Design review of a minibinder against an organic solvent tolerance-like domain

The target is an organic solvent tolerance-like N-terminal domain-containing protein from a hydrothermal vent metagenome, possibly represented here by just one domain. The site consists mostly of beta strands and their adjoining loops.

Target sequence: MPHKKTTAMQPINTLYRSLFALCILCFFSLTSQAETNTPDEEHPIHITADRLEVQEQTGMSTYSGNVNIQQGSLELTGDTVTIIHPNGQLNMVKAYGAPAKFKRFSQVEQSWINGQANLIQYNTEYKTILLSGNAKIMQPGKHTITGSNIFYDVSKQTLMAKGSKDGQDRVSVTFDPATPKTPSGDKE

Starting binder, 67 residues: QELKDAIEFGPDYVLVYNENGLDNPEEIKRLLKQFLSMTGEEPAEIKVLYNEDGMIVLPYKPKKKKQ

Folding the sequences together gives this model.
């Protein structure tokens, strides 16, 4: 069946559609740069506390009282936080609390990851978080995981949980009920 | 009901969850060794157990001398 001109297409309509599409592409290109995901680890670290004590010879700093640490979407809170910065470069953050807490937004899952423990250790070099003592990770709408120790690698997006050797603190996982969602966005 | 609300594992197991899915078993083994070394443990054998939620449970207790 031969394909022939069945519709009278005006050259003006074709040119208008081409110009319109070109304008949209240029506009989109100019506005899209700001949305490129910048991993949390590439953001500066901001720390607030009531008190700071610096020990330059050991490369350690201690923050006390209402300690808050932010790096992009990552927030870490505790009563006392020790920063280890050998050679002046931040290497490790140890947050103590009853409980210490962290949260972080997962771009892959489009959801918040919340954690708590007696001690949270954030290794900024390897991008790893270790939760020790009454450890819990909570992802609203997905699951809650508890254990004696929970390890979270931010760059590998991998979480590992174990219980205590004596069996008193077991690993537990609880699945949240699914939250209804529209195909195109948020829906309750 | 309550049995489906929480799943517990014994002391010789590690629960593993990956946000992207479980598509790099060598990386998982490396991370597991790193994690266990932080708690003073070393697995004798790692067996992969899969569930439908994209989580796996890995045994890590020492290999027995002889059964």
């Amino acid at each position: 069946m031969p394909h022939k001109k069945t519709t009278a297409m005006q050259p003006i309509n074709t040119l208008y559609r081409s110009l319109f599409a070109l304008c949209i592409l240029c506009f989109f290109s100019l506005t899209s740069q700001a949305e490129t995901n910048t991993p949390d680890e590439e953001h500066p670290i901001h720390i607030t506390a009531d008190r700071l004590e610096v020990q330059e010879q050991t490369g350690m700093s201690t923050y006390s009282g209402n300690v808050n640490i932010q790096q992009g979407s990552l927030e870490l809170t505790g009563d006392t936080v020790t920063i280890i910065h050998p050679n002046g470069q931040l290497n490790m953050v140890k947050a103590y609390g009853a409980p210490a807490k962290f949260k972080r937004f997962s771009q892959v899952e489009q959801s918040w990851i919340n954690g708590q423990a007696n001690l949270i250790q954030y290794n900024t070099e390897y991008k790893t978080i270790l939760l020790s003592g009454n450890a819990k990770i909570m992802q609203p709408g997905k699951h809650t995981i508890t254990g004696s120790n929970i390890f979270y690698d931010v760059s590998k997006q991998t979480l590992m949980a174990k219980g205590s050797k004596d069996g008193q603190d077991r690993v537990s996982v609880t699945f949240d009920p699914a939250t209804p969602k529209t195909p195109s966005g948020d829906k309750e | 009901q309550e049995l489906k609300d929480a799943i517990e594992f014994g002391p010789d197991y590690v629960l593993v969850y990956n946000e992207n899915g479980l598509d790099n078993p060598e990386e998982i083994k490396r991370l597991l060794k790193q994690f266990l070394s932080m708690t003073g443990e070393e697995p004798a054998e790692i067996k992969v157990l899969y569930n439908e939620d994209g989580m796996i449970v890995l045994p890590y207790k020492p290999k027995k001398k002889k059964q």

The binder's first two strands form backbone hydrogen bonds with the target, one with Val173 and the other with Leu159 and Ala161. Its first helix lies across the target's Phe151 and Met160. All structures and outcomes here are computed, with no affinity measurements behind them.

L32A, in the binder's first helix, gives a predicted gain. Like the leucine, Ala32 touches the target's Met160, although hydrogen bonds from the binder's Asn18 to Lys156 and Asn20 to Gln157 drop out. The smaller, helix-friendly residue may let the helix settle more comfortably, but the contacts alone do not explain the gain. This mutant becomes the running best.

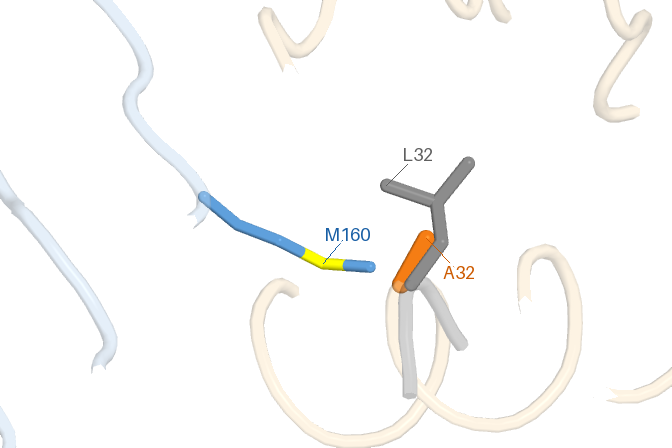
L32A beside the target's Met160, with the old side chain in gray, the new one in orange and target residues in blue. In every panel, a dashed line is a polar contact in that particular model; the description keeps to bonds found in a majority of the models.

Y60E, in the binder's fifth strand, is expected to reduce affinity. Tyr60 only grazes the target's Lys162, and glutamate finds no lasting partner. The binder's Leu31 also loses Phe151 and Thr158, and its Thr39 loses Lys162. The ring may support the binder's own structure, and it stays.

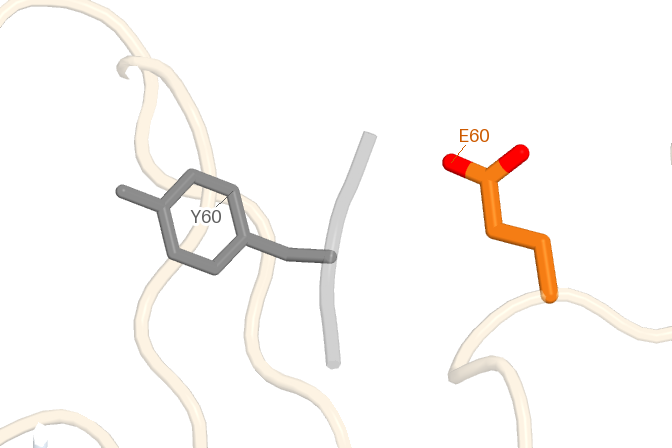
Y60E, with the old binder laid onto the new pose and no target residue close enough to draw.

E41R, in a binder loop, brings a large predicted loss. Glu41 forms a salt bridge with the target's Lys162 and lies against Lys165, whereas the mutant cannot be placed reliably. A positive charge facing these lysines probably replaces attraction with repulsion, so Glu41 is retained.

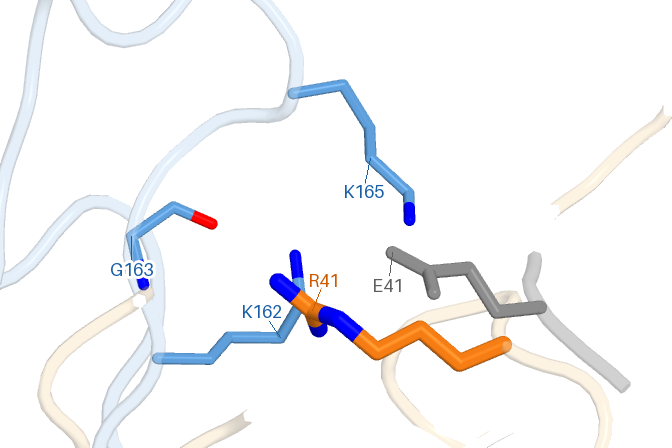
E41R laid onto the earlier design's pose, near the target's Lys162, Gly163 and Lys165.

F35L, in the first helix, underperforms in silico. The binder's Phe35 spans the target's Leu130, Asn149, Ile150, Phe151, Met160, Ala161 and Lys162. Leucine reaches only Phe151, Met160 and Lys162, which suggests that it is too small to cover this broad, largely nonpolar patch. The phenylalanine stays.

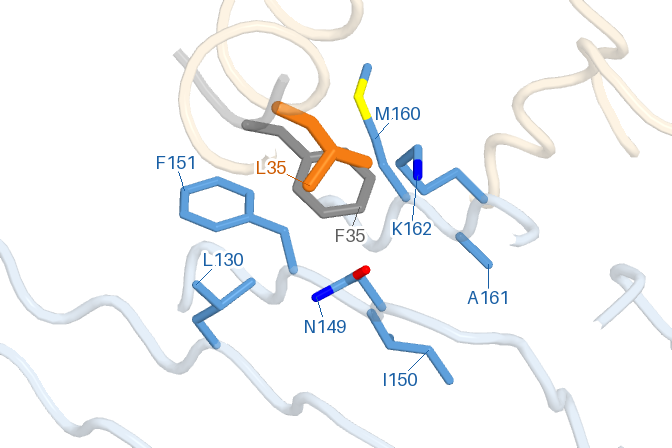
F35L among the target's Leu130, Asn149, Ile150, Phe151, Met160, Ala161 and Lys162.

Y17F, in the second strand, leaves predicted binding about the same. Removing the hydroxyl costs a hydrogen bond to the target's Glu109, but the ring keeps His143 and trades side-chain contact with Leu159 for Ile145 and Val173. The backbone hydrogen bond to Leu159 survives. New nonpolar contact may offset the lost polar one, and the running best keeps Tyr17.

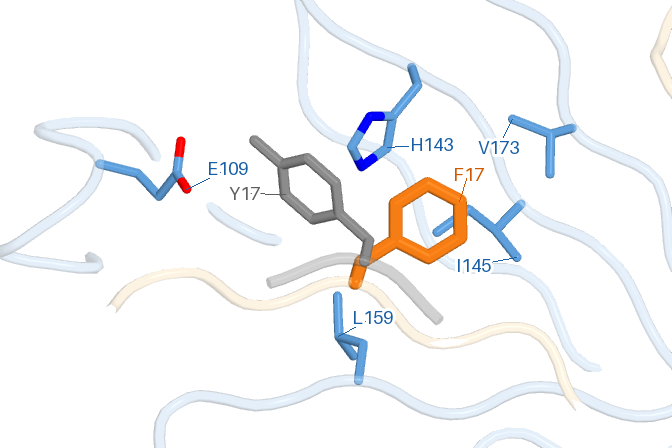
Y17F with the target's Glu109, His143, Ile145, Leu159 and Val173.

G54K, in the loop before the fifth strand, is predicted to boost binding. Glycine has no persistent contact with the target, while Lys54 forms a salt bridge with its Glu109. The binder's Glu41 also gains side-chain packing with Lys162, although Val14 loses Met160 and Leu31 loses Phe151 and Thr158. The new charge pair is the likeliest source of the gain, and L32A/G54K becomes the running best.

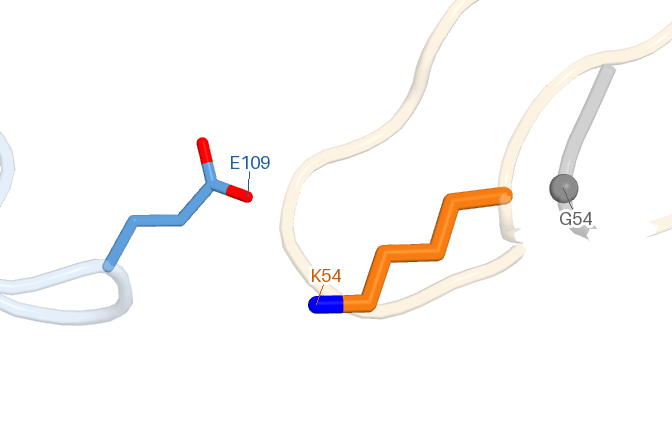
G54K beside the target's Glu109.

E52K, in the fourth strand, makes no appreciable predicted difference. Neither side chain holds a contact with the target, so the charge reversal is not adopted. Adding a lysine near Lys54 apparently achieves little unless it has a partner.

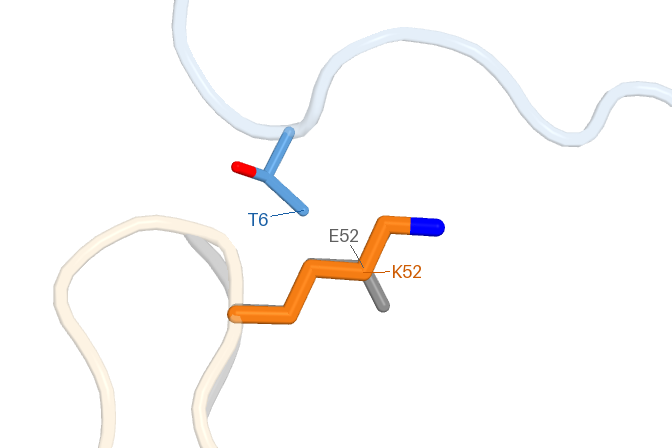
E52K, with the old binder laid onto the new pose and the target's Thr6 drawn.

T39L, in the first helix, is neutral in silico. Both residues rest against the target's Asn149 and Lys162. Elsewhere, the binder's Pro11 gains a backbone hydrogen bond to Lys162, while Phe35 loses Ile150 and Met55 loses His143. These shifts may cancel, and extra hydrophobic bulk seems to offer little beside polar neighbors. Thr39 remains.

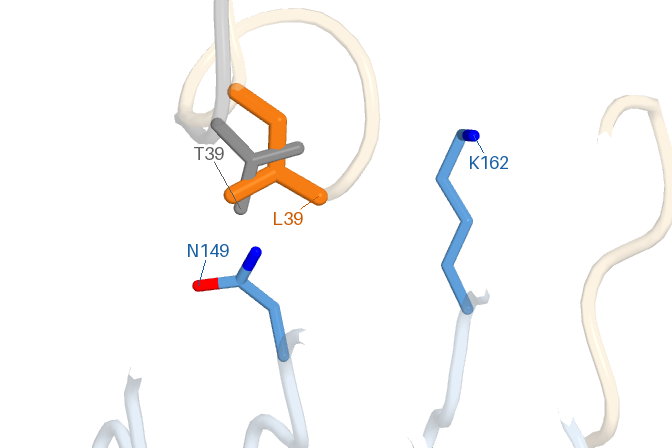
T39L next to the target's Asn149 and Lys162.

Q34M, also in the first helix, is expected to hurt badly. Gln34 has no stable target contact in the running best, yet methionine leaves the complex without a dependable pose. The contacts do not explain this, and the substitution is dropped.

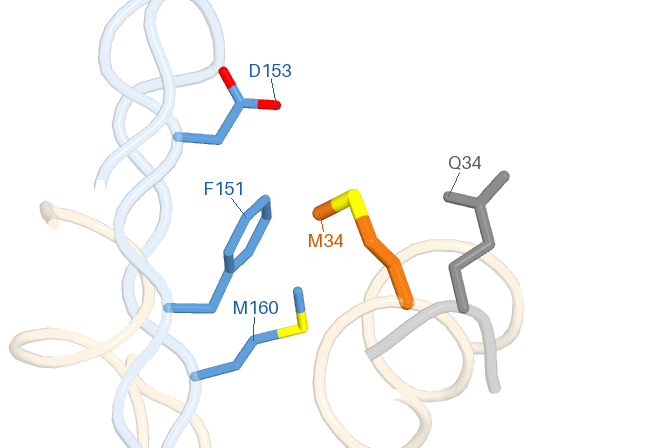
Q34M laid onto the earlier design's pose, near the target's Phe151, Asp153 and Met160.

Y60N, in the fifth strand, is predicted to diminish binding sharply. Asparagine gives up the tyrosine's faint touch on the target's Lys162, and the binder's Leu31 regains Thr158. Such small changes hardly account for the result. With both glutamate and asparagine faring poorly, a structural role for the large aromatic side chain is plausible, and Tyr60 is kept.

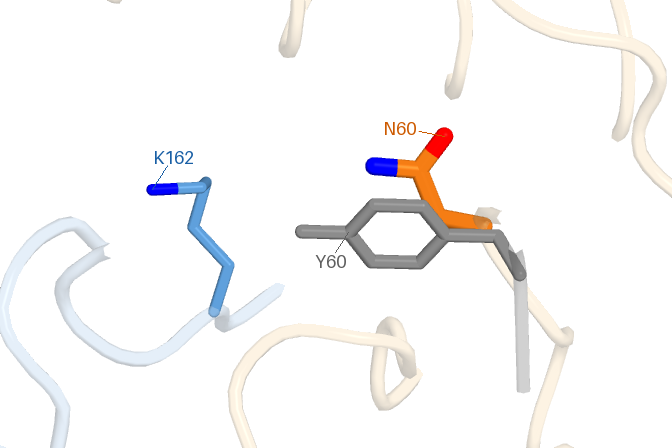
Y60N near the target's Lys162.

I46V, in the third strand, produces a predicted loss. Neither residue engages the target, so the interface offers no explanation. Removing a methylene group may loosen the binder's internal packing. Ile46 stays.

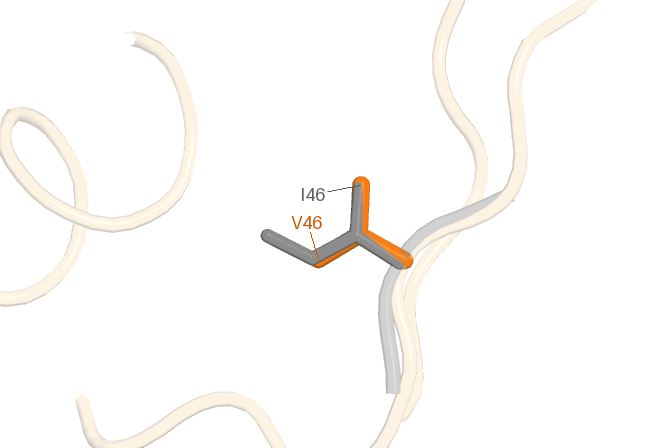
I46V, with no target residue close enough to draw.

N20D, in the loop after the second strand, has little predicted effect. In the running best, Asn20 hydrogen-bonds to the target's Gln157, whereas aspartate stays against that residue without the bond. This hydrogen bond seems to contribute little, perhaps because water can replace it. The substitution is not carried forward.

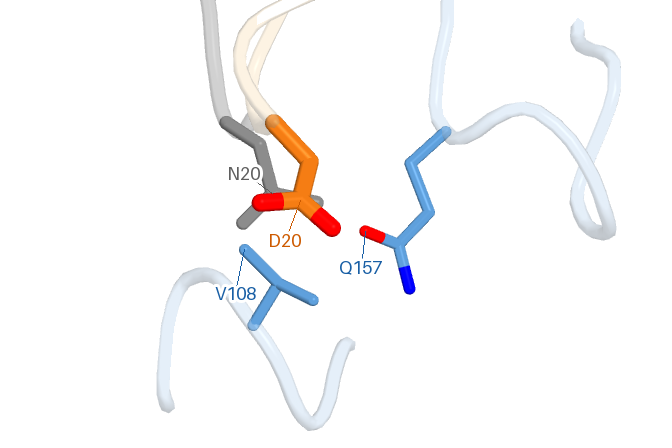
N20D with the target's Val108 and Gln157.

F9L, in the loop after the first strand, performs on a par with the running best in silico. Leucine preserves both the backbone hydrogen bond and the side-chain contact with the target's Val171, and the binder's Ile7 now also leans on Val173. An aliphatic group appears to serve as well as a ring here. Phe9 is left in place.

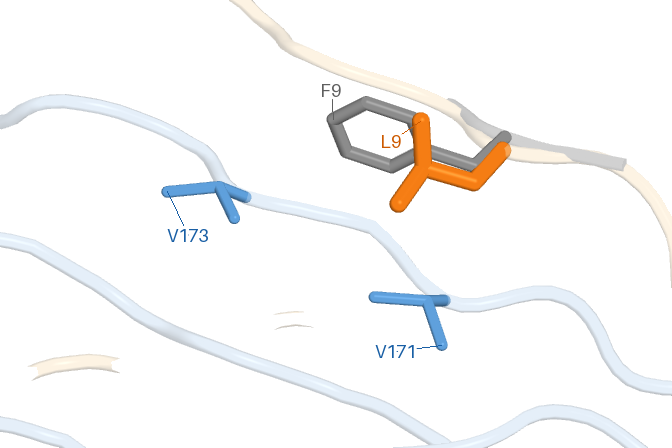
F9L with the target's Val171 and Val173.

F35W, in the first helix, is expected to reduce affinity greatly. Tryptophan keeps most of the phenylalanine's partners but loses the target's Ile150. Along the same helix, Met38 loses Phe151, and Thr39 loses Asn149 and Lys162. A new salt bridge from the binder's Glu19 to the target's Arg104 does not rescue the mutant. The larger ring may prop the helix away from the surface. Together with the leucine result, this suggests a space that phenylalanine fits closely, and Phe35 is retained.

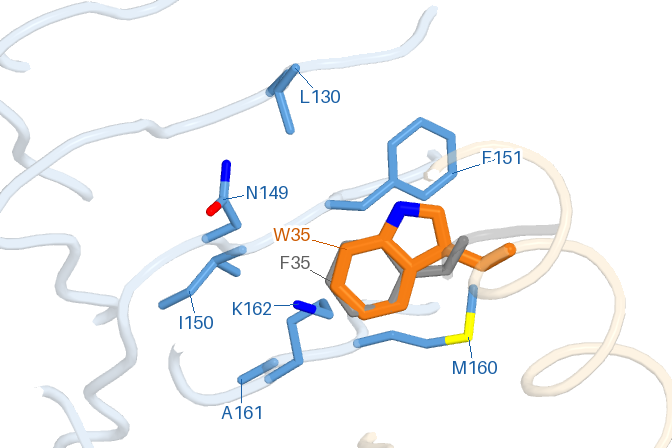
F35W among the target's Leu130, Asn149, Ile150, Phe151, Met160, Ala161 and Lys162.

D5F, in the loop before the first strand, underperforms by a wide margin in silico. Asp5 only brushes the target's Val173, Thr174 and Phe175, and phenylalanine establishes no lasting contact. The pose shifts, separating the binder's Leu15 from Val173, the Tyr17 side chain from Leu159, and Met55 from His143. The bulky ring may disturb how the neighboring strands seat, so Asp5 stays.

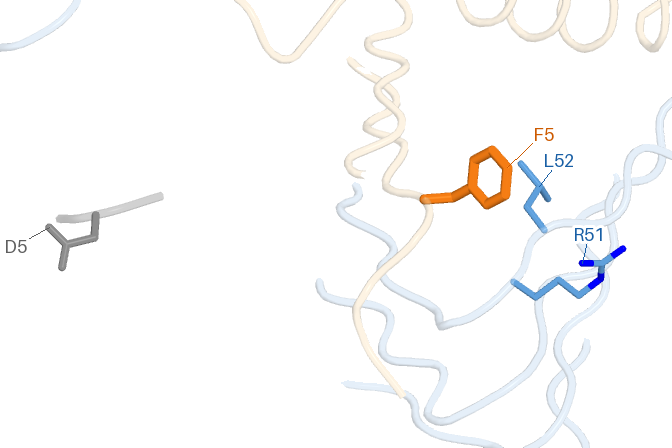
D5F, with the old binder laid onto the new pose and the target's Arg51 and Leu52 drawn.

The best design overall is L32A/G54K, with a large predicted gain over the start and a confidently modelled interface.

Final binder: QELKDAIEFGPDYVLVYNENGLDNPEEIKRLAKQFLSMTGEEPAEIKVLYNEDKMIVLPYKPKKKKQ

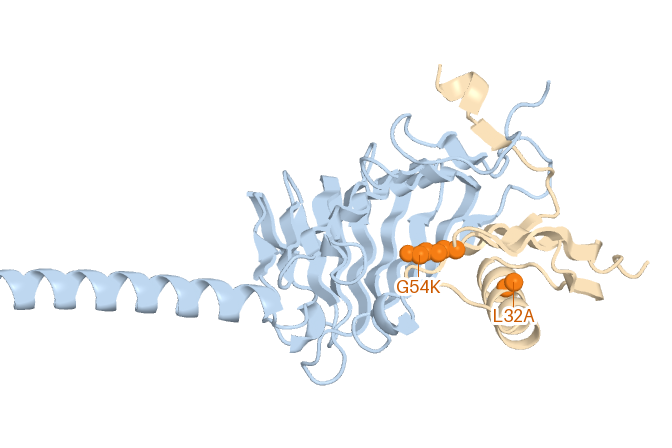
The final complex, with the target in pale blue, the binder in pale orange and the side chains that differ from the start as orange spheres.

For this target, the predictions favor a binder that pairs strands with it and lays a helix over the Phe151 and Met160 patch. Backbone hydrogen bonds from the binder's Ile7, Phe9, Leu15, Tyr17 and Glu19 hold the pairing, with Leu15 and Met55 adding nonpolar contact. Position 9 accepts phenylalanine or leucine, position 17 either tyrosine or phenylalanine, and position 20 asparagine or aspartate. On the helix, the models prefer phenylalanine at 35, flanked by Leu31 and Met38, and a small alanine at 32, while 39 tolerates threonine or leucine.

Charge is predicted to help where it meets a partner, with glutamate at binder position 41 facing the target's Lys162 and lysine at 54 facing its Glu109. The predictions argue against arginine at 41, leucine or tryptophan at 35, methionine at 34 and phenylalanine at 5. They also favor keeping Ile46 and Tyr60, whose replacement is expected to hurt even though they make little or no contact with the target.